Mutating a minibinder against ketopantoate reductase

The target was ketopantoate reductase PanE/ApbA from Lactobacillales, possibly a single domain of the enzyme. Its site combined a strand near the end of the chain with neighboring strands, helices and loops.

Target sequence: MRTLSYTVLGSGAMGLRFGLLLKEHLKAQVDFIDTWQEQVDTIQKQGDVYQSRDGKNRHLVPIDIYLPENYSGKPDVLIIFDK

Starting 80-residue minibinder: MSEIEKKKELAKKYLKEVLKKAGRKNPKIKIKPIKDNIFRGSIDNKEIPVIFGDGDDEYFNYDALDELFKLVLEIRKELS

All structures and binding outcomes described here were computed, and none came from an assay.

At the start, the binder's third strand made backbone hydrogen bonds with target L78 and I80. Its first helix lay against target L9 and P68, a loop reached target F18 and L21, and its second helix touched target L4. Each mutant was made from, and compared with, the best design so far, called the incumbent. Mutations always refer to the binder, and target residues are marked as such.

Mutant 1. G53->A added a methyl group to a third-strand glycine whose backbone bonded to target I80. In the prediction, the variant looked like a better binder than the starting design, and it became the incumbent. A53 kept that bond, added one to target D82 and packed against target F81, while binder G55 also bonded to target D82. Alanine suits a strand better than glycine does and probably helped extend the pairing.

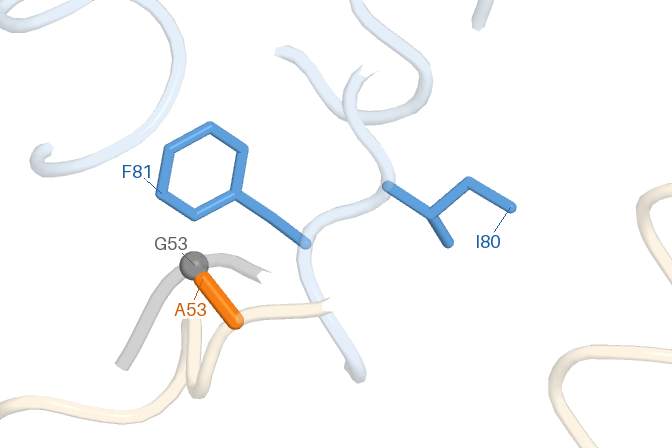
G53->A beside target I80 and F81, with the old side chain in gray, the new one in orange and target residues in blue. Here and below, any dashes link polar atoms that lie close in one sampled model; the discussion ignores those that don't recur across predictions.

Mutant 2. D66->E lengthened a second-helix acid that formed a salt bridge with target R53. This binder was predicted to bind more weakly than the incumbent and was set aside. E66 found no lasting partner, and binder F60 lost target A13. Keeping the charge was evidently not enough to keep the bridge in this setting.

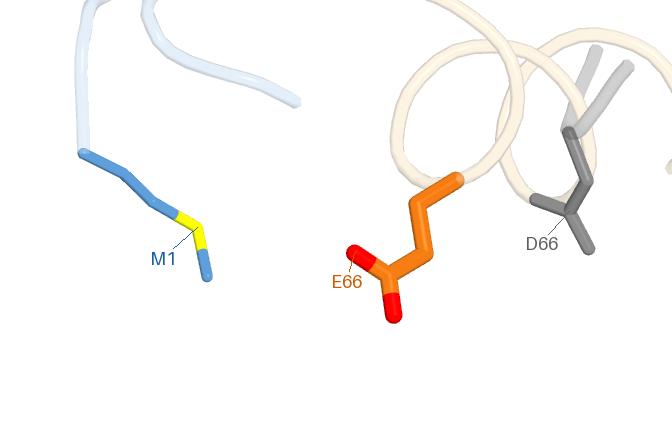
D66->E with target M1, the old binder laid onto the new pose.

Mutant 3. P49->M/L65->M replaced a third-strand proline, backbone-bonded to target L78, and a second-helix leucine resting on target M14 and F18. There was reason to expect stronger binding, and both mutations were carried forward. M49 lay against target L78 and I80, and M65 added target R17, although binder A53 lost its bond to target D82. Removing a strand proline or extending the helix's reach could each have helped.

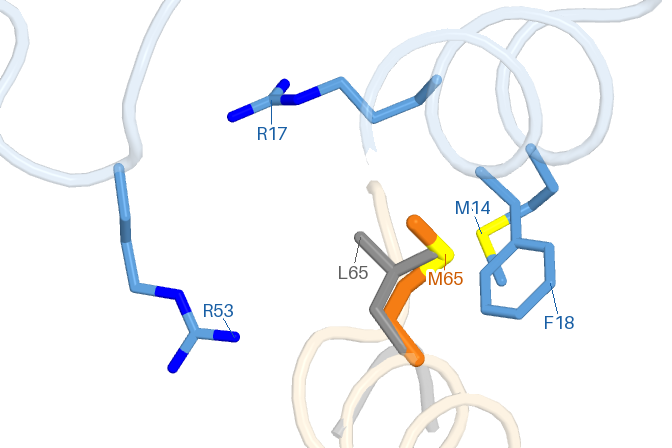
L65->M among target M14, R17, F18 and R53.

Mutant 4. Y14->W/Y62->W enlarged two tyrosines, one in the first helix against target L9, I80 and D82, the other in the second helix against target R53. When the pair was modeled, the complex was destabilized, so the tyrosines stayed. W62 still met target R53, but W14 only grazed target L9. A poor fit of the larger ring at position 14 seemed the likelier cause.

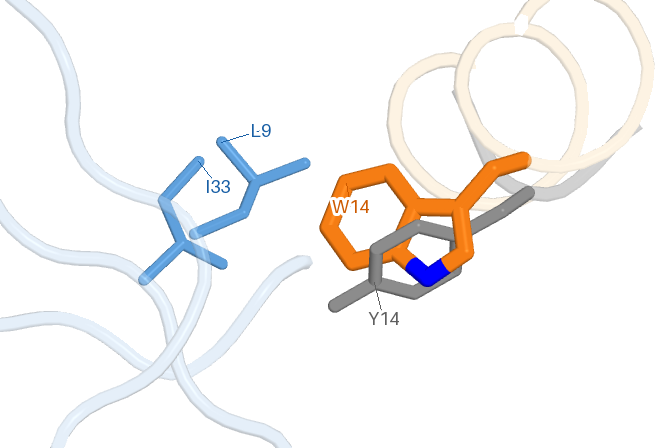
Y14->W near target L9 and I33, the old binder laid onto the new pose.

Mutant 5. V50->I enlarged a third-strand valine whose backbone bonded to target L78 and I80. With this mutation, the modeled binder appeared to hold the target more tightly, and it became the incumbent. I50 packed against target I80. Binder Y14 traded its contact with target L9 for a hydrogen bond to target D82, and binder M65 and I75 reached target L21 and V77, respectively. Isoleucine probably filled more space while retaining the branched shape that strands favor.

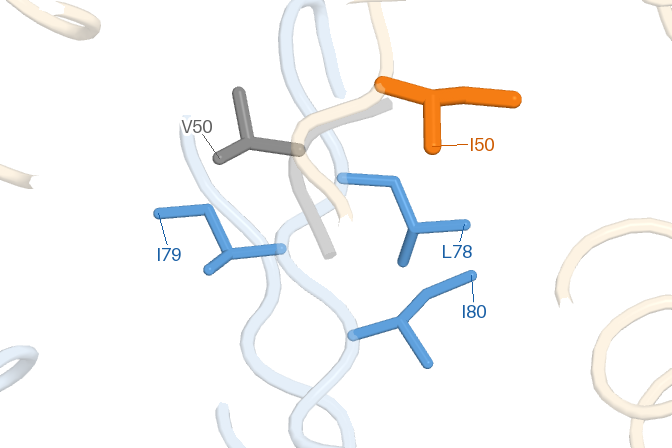
V50->I beside target L78, I79 and I80.

Mutant 6. G55->W/D57->I/M65->Y/D66->E altered the loop and second helix. G55 had bonded to the backbone of target D82, D57 and D66 had formed salt bridges with target K83 and R53, and M65 had touched target R17, F18 and L21. The computed variant looked like a worse binder than the incumbent and was dropped. W55 met target F81 and E66 kept its bridge this time, but Y65 lost target F18. Losing the backbone bond at position 55 and the bridge at 57 plausibly contributed.

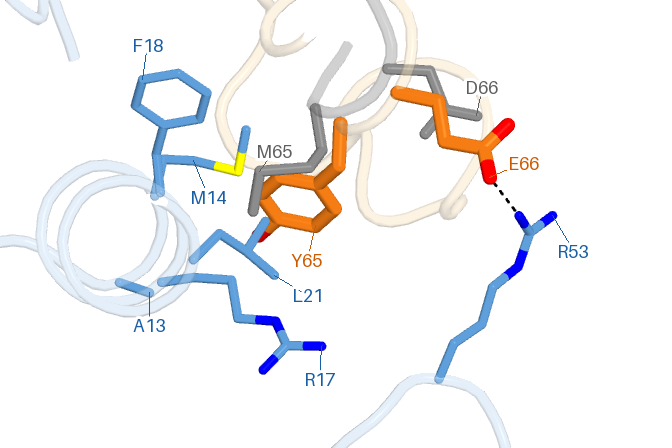
M65->Y/D66->E with target A13, M14, R17, F18, L21 and R53.

Mutant 7. K46->W/I51->D/A53->E/D57->W changed the third strand and loop. K46 and D57 had contacted target K74 and K83, while I51 and A53 had paired with the target strand and touched target I79 and F81. This binder was predicted to bind far more weakly, and the incumbent stood. No reliable bound arrangement emerged, so contacts could not explain the result, but placing acids against hydrophobic side chains was probably costly.

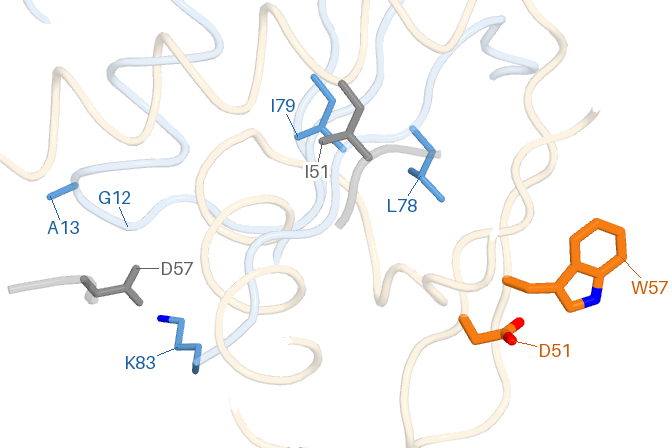
I51->D/D57->W laid onto the earlier design's pose, with target G12, A13, L78, I79 and K83.

Mutant 8. K46->R exchanged one positive side chain for another where the third strand touched target K74. There was reason to expect neither stronger nor weaker binding, so the lysine remained. R46 touched the same residue, suggesting that two long, basic side chains served about equally there.

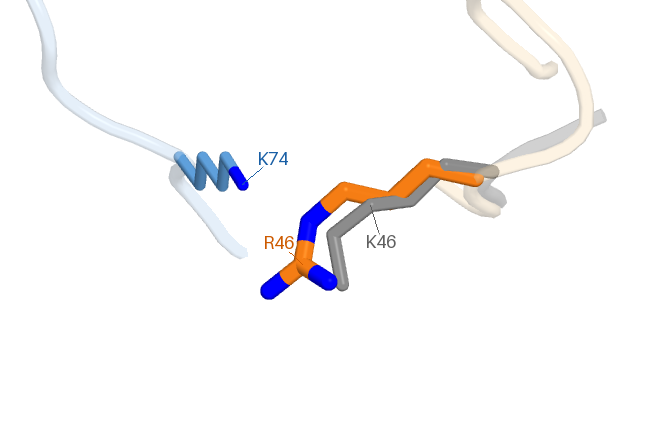
K46->R beside target K74.

Mutant 9. F52->S/F60->Y replaced a strand phenylalanine lying on target I80 and D82 and a loop phenylalanine lying on target M14 and R17. Modeling showed a destabilized complex, and neither mutation was kept. S52 hardly reached its neighbors, Y60 met target A13 and R17, and binder Y14 lost its hydrogen bond to target D82. Serine may have left target I80 with too little hydrophobic cover.

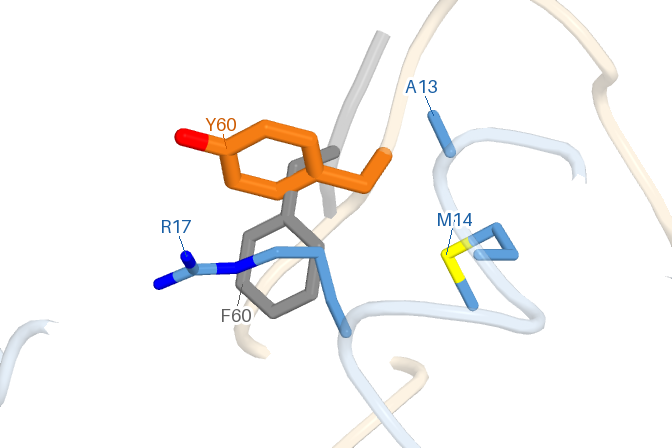
F60->Y near target A13, M14 and R17.

Mutant 10. A22->M/I48->F/F52->L/F60->P spanned the first helix, third strand and loop. A22 had only brushed target P68, E69 and Y71. I48 had touched target L78, F52 target I80 and D82, and F60 target M14 and R17. With these mutations, the binder appeared in the prediction to bind more tightly, and all four were adopted. M22 settled against target P68 and Y71, while F48, L52 and P60 retained target L78, I80 and R17, respectively. Binder L10 gained target D82, binder V18 gained target P68, and binder Y14 bonded to the backbone of target K83. Better seating of the first helix may have outweighed some lost second-helix contact, though no single mutation could be credited.

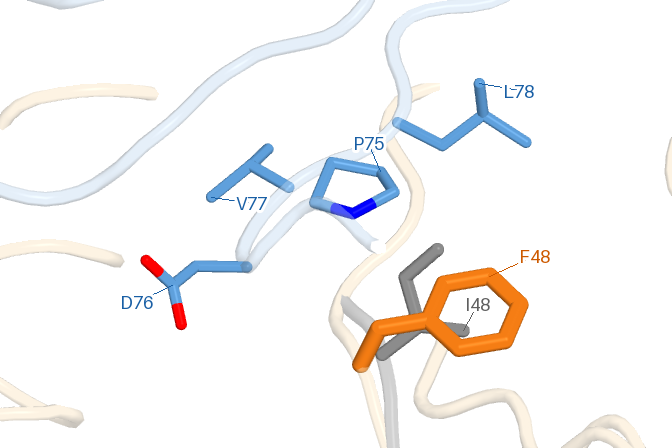
I48->F beside target P75, D76, V77 and L78.

Mutant 11. L10->F put a ring in place of a first-helix leucine touching target D82. The modeled variant looked like a worse binder than the incumbent and was discarded. F10 still touched target D82, but binder Y14 lost its hold on target D82 and K83. The ring probably crowded the tyrosine, one helical turn away.

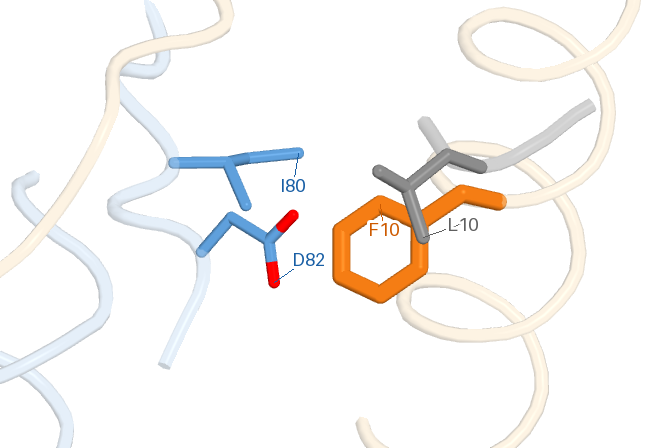
L10->F near target I80 and D82.

Mutant 12. I51->L/F69->H/V72->P/R76->Q changed a strand residue lying on target V77 and I79, plus three second-helix residues that together covered target L4, Y6, F18, L21, L22 and L26. Its computed binding was far weaker than the incumbent's, and it was rejected. L51 preserved the strand contacts, but the binder shifted, H69 merely skimmed target L26, and P72 and Q76 touched only target L26 and L4, respectively. A helix-breaking proline and a more polar ring likely spoiled the fit to this hydrophobic patch.

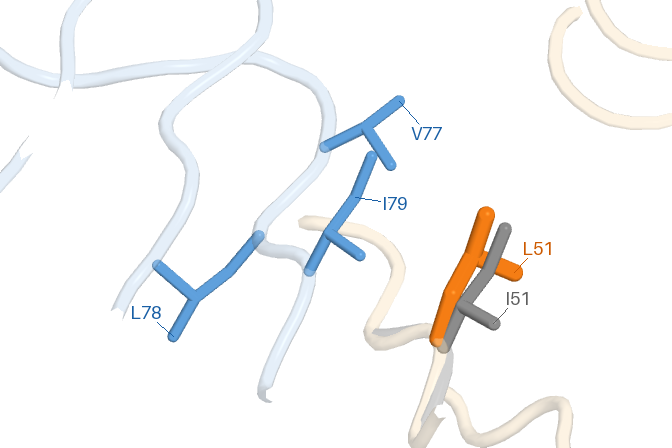
I51->L beside target V77, L78 and I79.

Mutant 13. F48->L/I50->S/I51->R/R76->L replaced three strand residues that together covered target V77 through I80, and a second-helix arginine touching target L4 and L26. There was reason to expect much weaker binding, so the incumbent remained. The binder could not be placed with confidence, leaving no contacts to interpret. As in mutant 7, a charge at position 51 was a suspect, here alongside a small polar residue at 50.

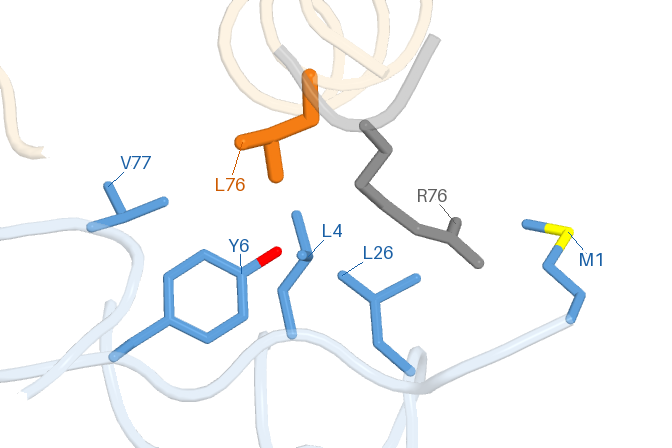
R76->L with target M1, L4, Y6, L26 and V77.

Mutant 14. L52->K introduced a positive charge at a strand position resting on target I80. When it was modeled, the complex was destabilized, and the leucine was retained. K52 kept that contact and gained a salt bridge to target D82, but binder L10 lost target D82 and binder Y14 lost its bonds to target D82 and K83. The new bridge seemed to displace more valuable interactions.

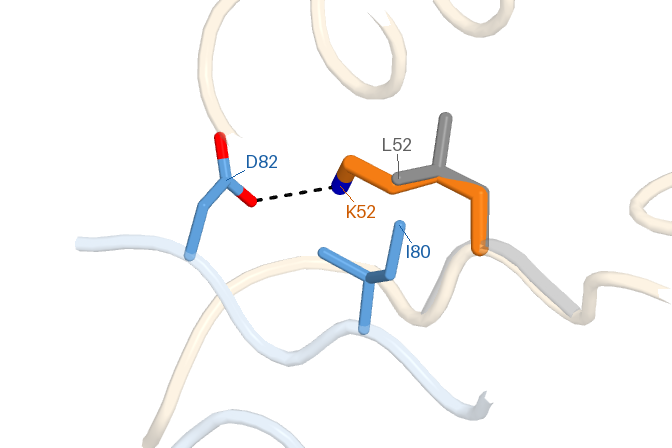
L52->K beside target I80 and D82.

Mutant 15. A53->P/D57->R changed the strand alanine bonded to target I80 and D82, and the loop aspartate that bonded to target A13 and bridged to target K83. With this pair, the modeled binder appeared to bind less tightly, and it was not pursued. P53 touched target I79 and F81 without the backbone bonds, and R57 only grazed target M14. Proline's missing amide hydrogen and the reversed charge were both plausible causes.

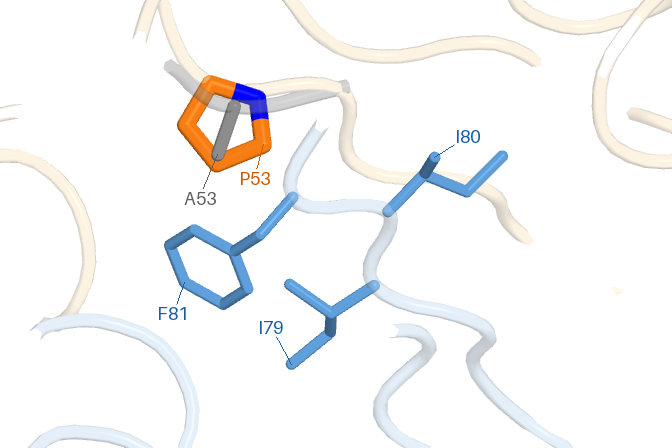
A53->P beside target I79, I80 and F81.

Mutant 16. L10->A/A11->L/G55->Q/F69->D affected both helices and the loop. L10 and G55 had contacted target D82, A11 had brushed target I80, and F69 had nestled among target F18, L21, L22 and L26. In the prediction, the variant looked like a far worse binder, and the incumbent stayed. The binder shifted, and none of the new residues made more than glancing contact. An acid facing the hydrophobic patch was a likely contributor, though it was not tested alone.

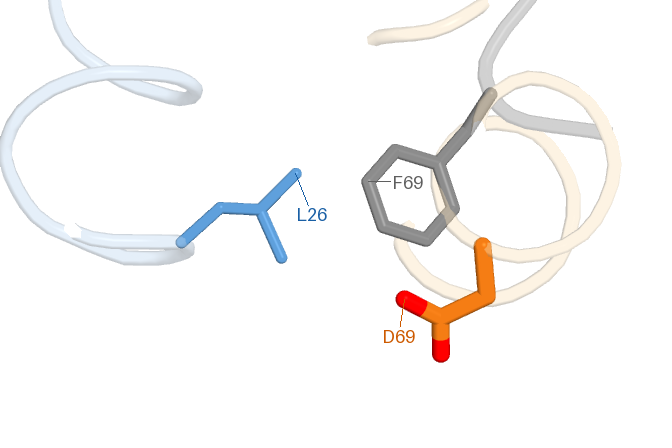
F69->D near target L26, the old binder laid onto the new pose.

Mutant 17. E58->K reversed the charge of a loop residue that scarcely reached target A13. This binder was predicted to bind about as strongly as the incumbent, which was kept. K58 remained just as peripheral, which probably explained the tolerance, although neighboring loop contacts rearranged.

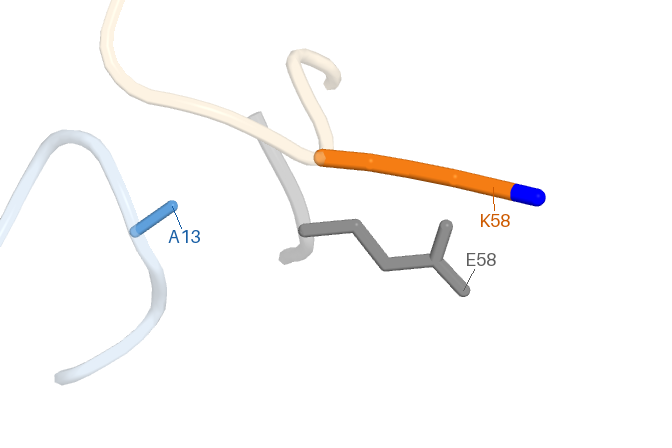
E58->K near target A13.

Mutant 18. A11->G/V18->T changed the first helix, where A11 lightly touched target I80 and V18 sat against target L9, I33 and P68. There was reason to expect far weaker binding, and neither mutation was adopted. G11 made no steady contact, T18 kept only target L9, and binder Y14 lost target D82 and K83. Glycine may have loosened the helix while threonine brought a hydroxyl into a nonpolar contact.

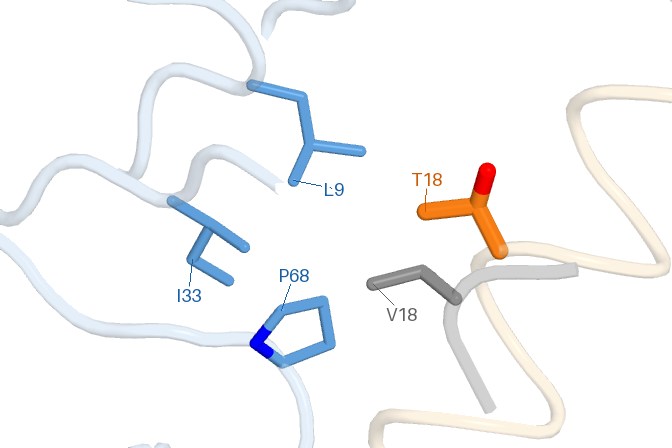
V18->T among target L9, I33 and P68.

The best design overall was mutant 10, which carried A22->M/I48->F/P49->M/V50->I/F52->L/G53->A/F60->P/L65->M. It was predicted to bind far better than the starting design, with a confidently modeled interface.

Final sequence: MSEIEKKKELAKKYLKEVLKKMGRKNPKIKIKPIKDNIFRGSIDNKEFMIILADGDDEYPNYDAMDELFKLVLEIRKELS

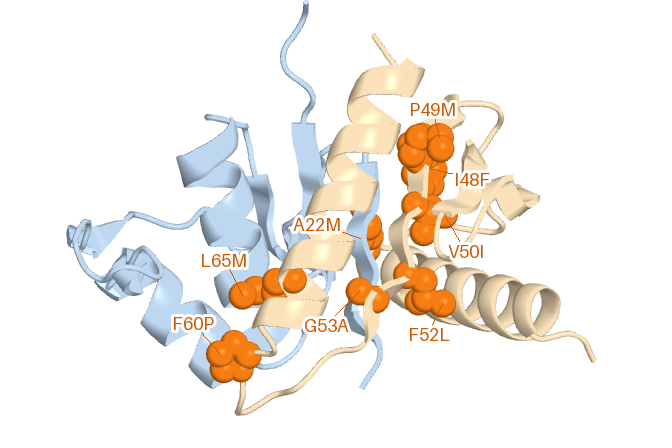
The whole final complex, with the target in pale blue, the binder in pale orange and side chains that differ from the start as orange spheres.

The predictions favored a binder strand paired with target D76 through D82 and lined with hydrophobic side chains: binder F48, M49, I50, I51 and L52, followed by a small alanine at 53. Of the retained mutations, only G53->A and V50->I were shown to help on their own.

On the first helix, they favored nonpolar V18 and M22 near target P68, and a Y14 free to hydrogen-bond with target D82 and K83, with leucine beside it at 10. On the second helix, the favored design set hydrophobic M65, F69 and V72 against the patch around target F18. It also kept binder G55 bonded to target D82, and aspartates at binder positions 57 and 66 opposite target K83 and R53.

The predictions disfavored mutants with charges at binder positions 51 to 53, polar residues at 18, 50, 52 or 69, proline at 53 or 72, glycine at 11, or extra bulk at 10 or 14, though most of these were tested only in combination. Arginine at 46 and lysine at 58 were tolerated without predicted gain.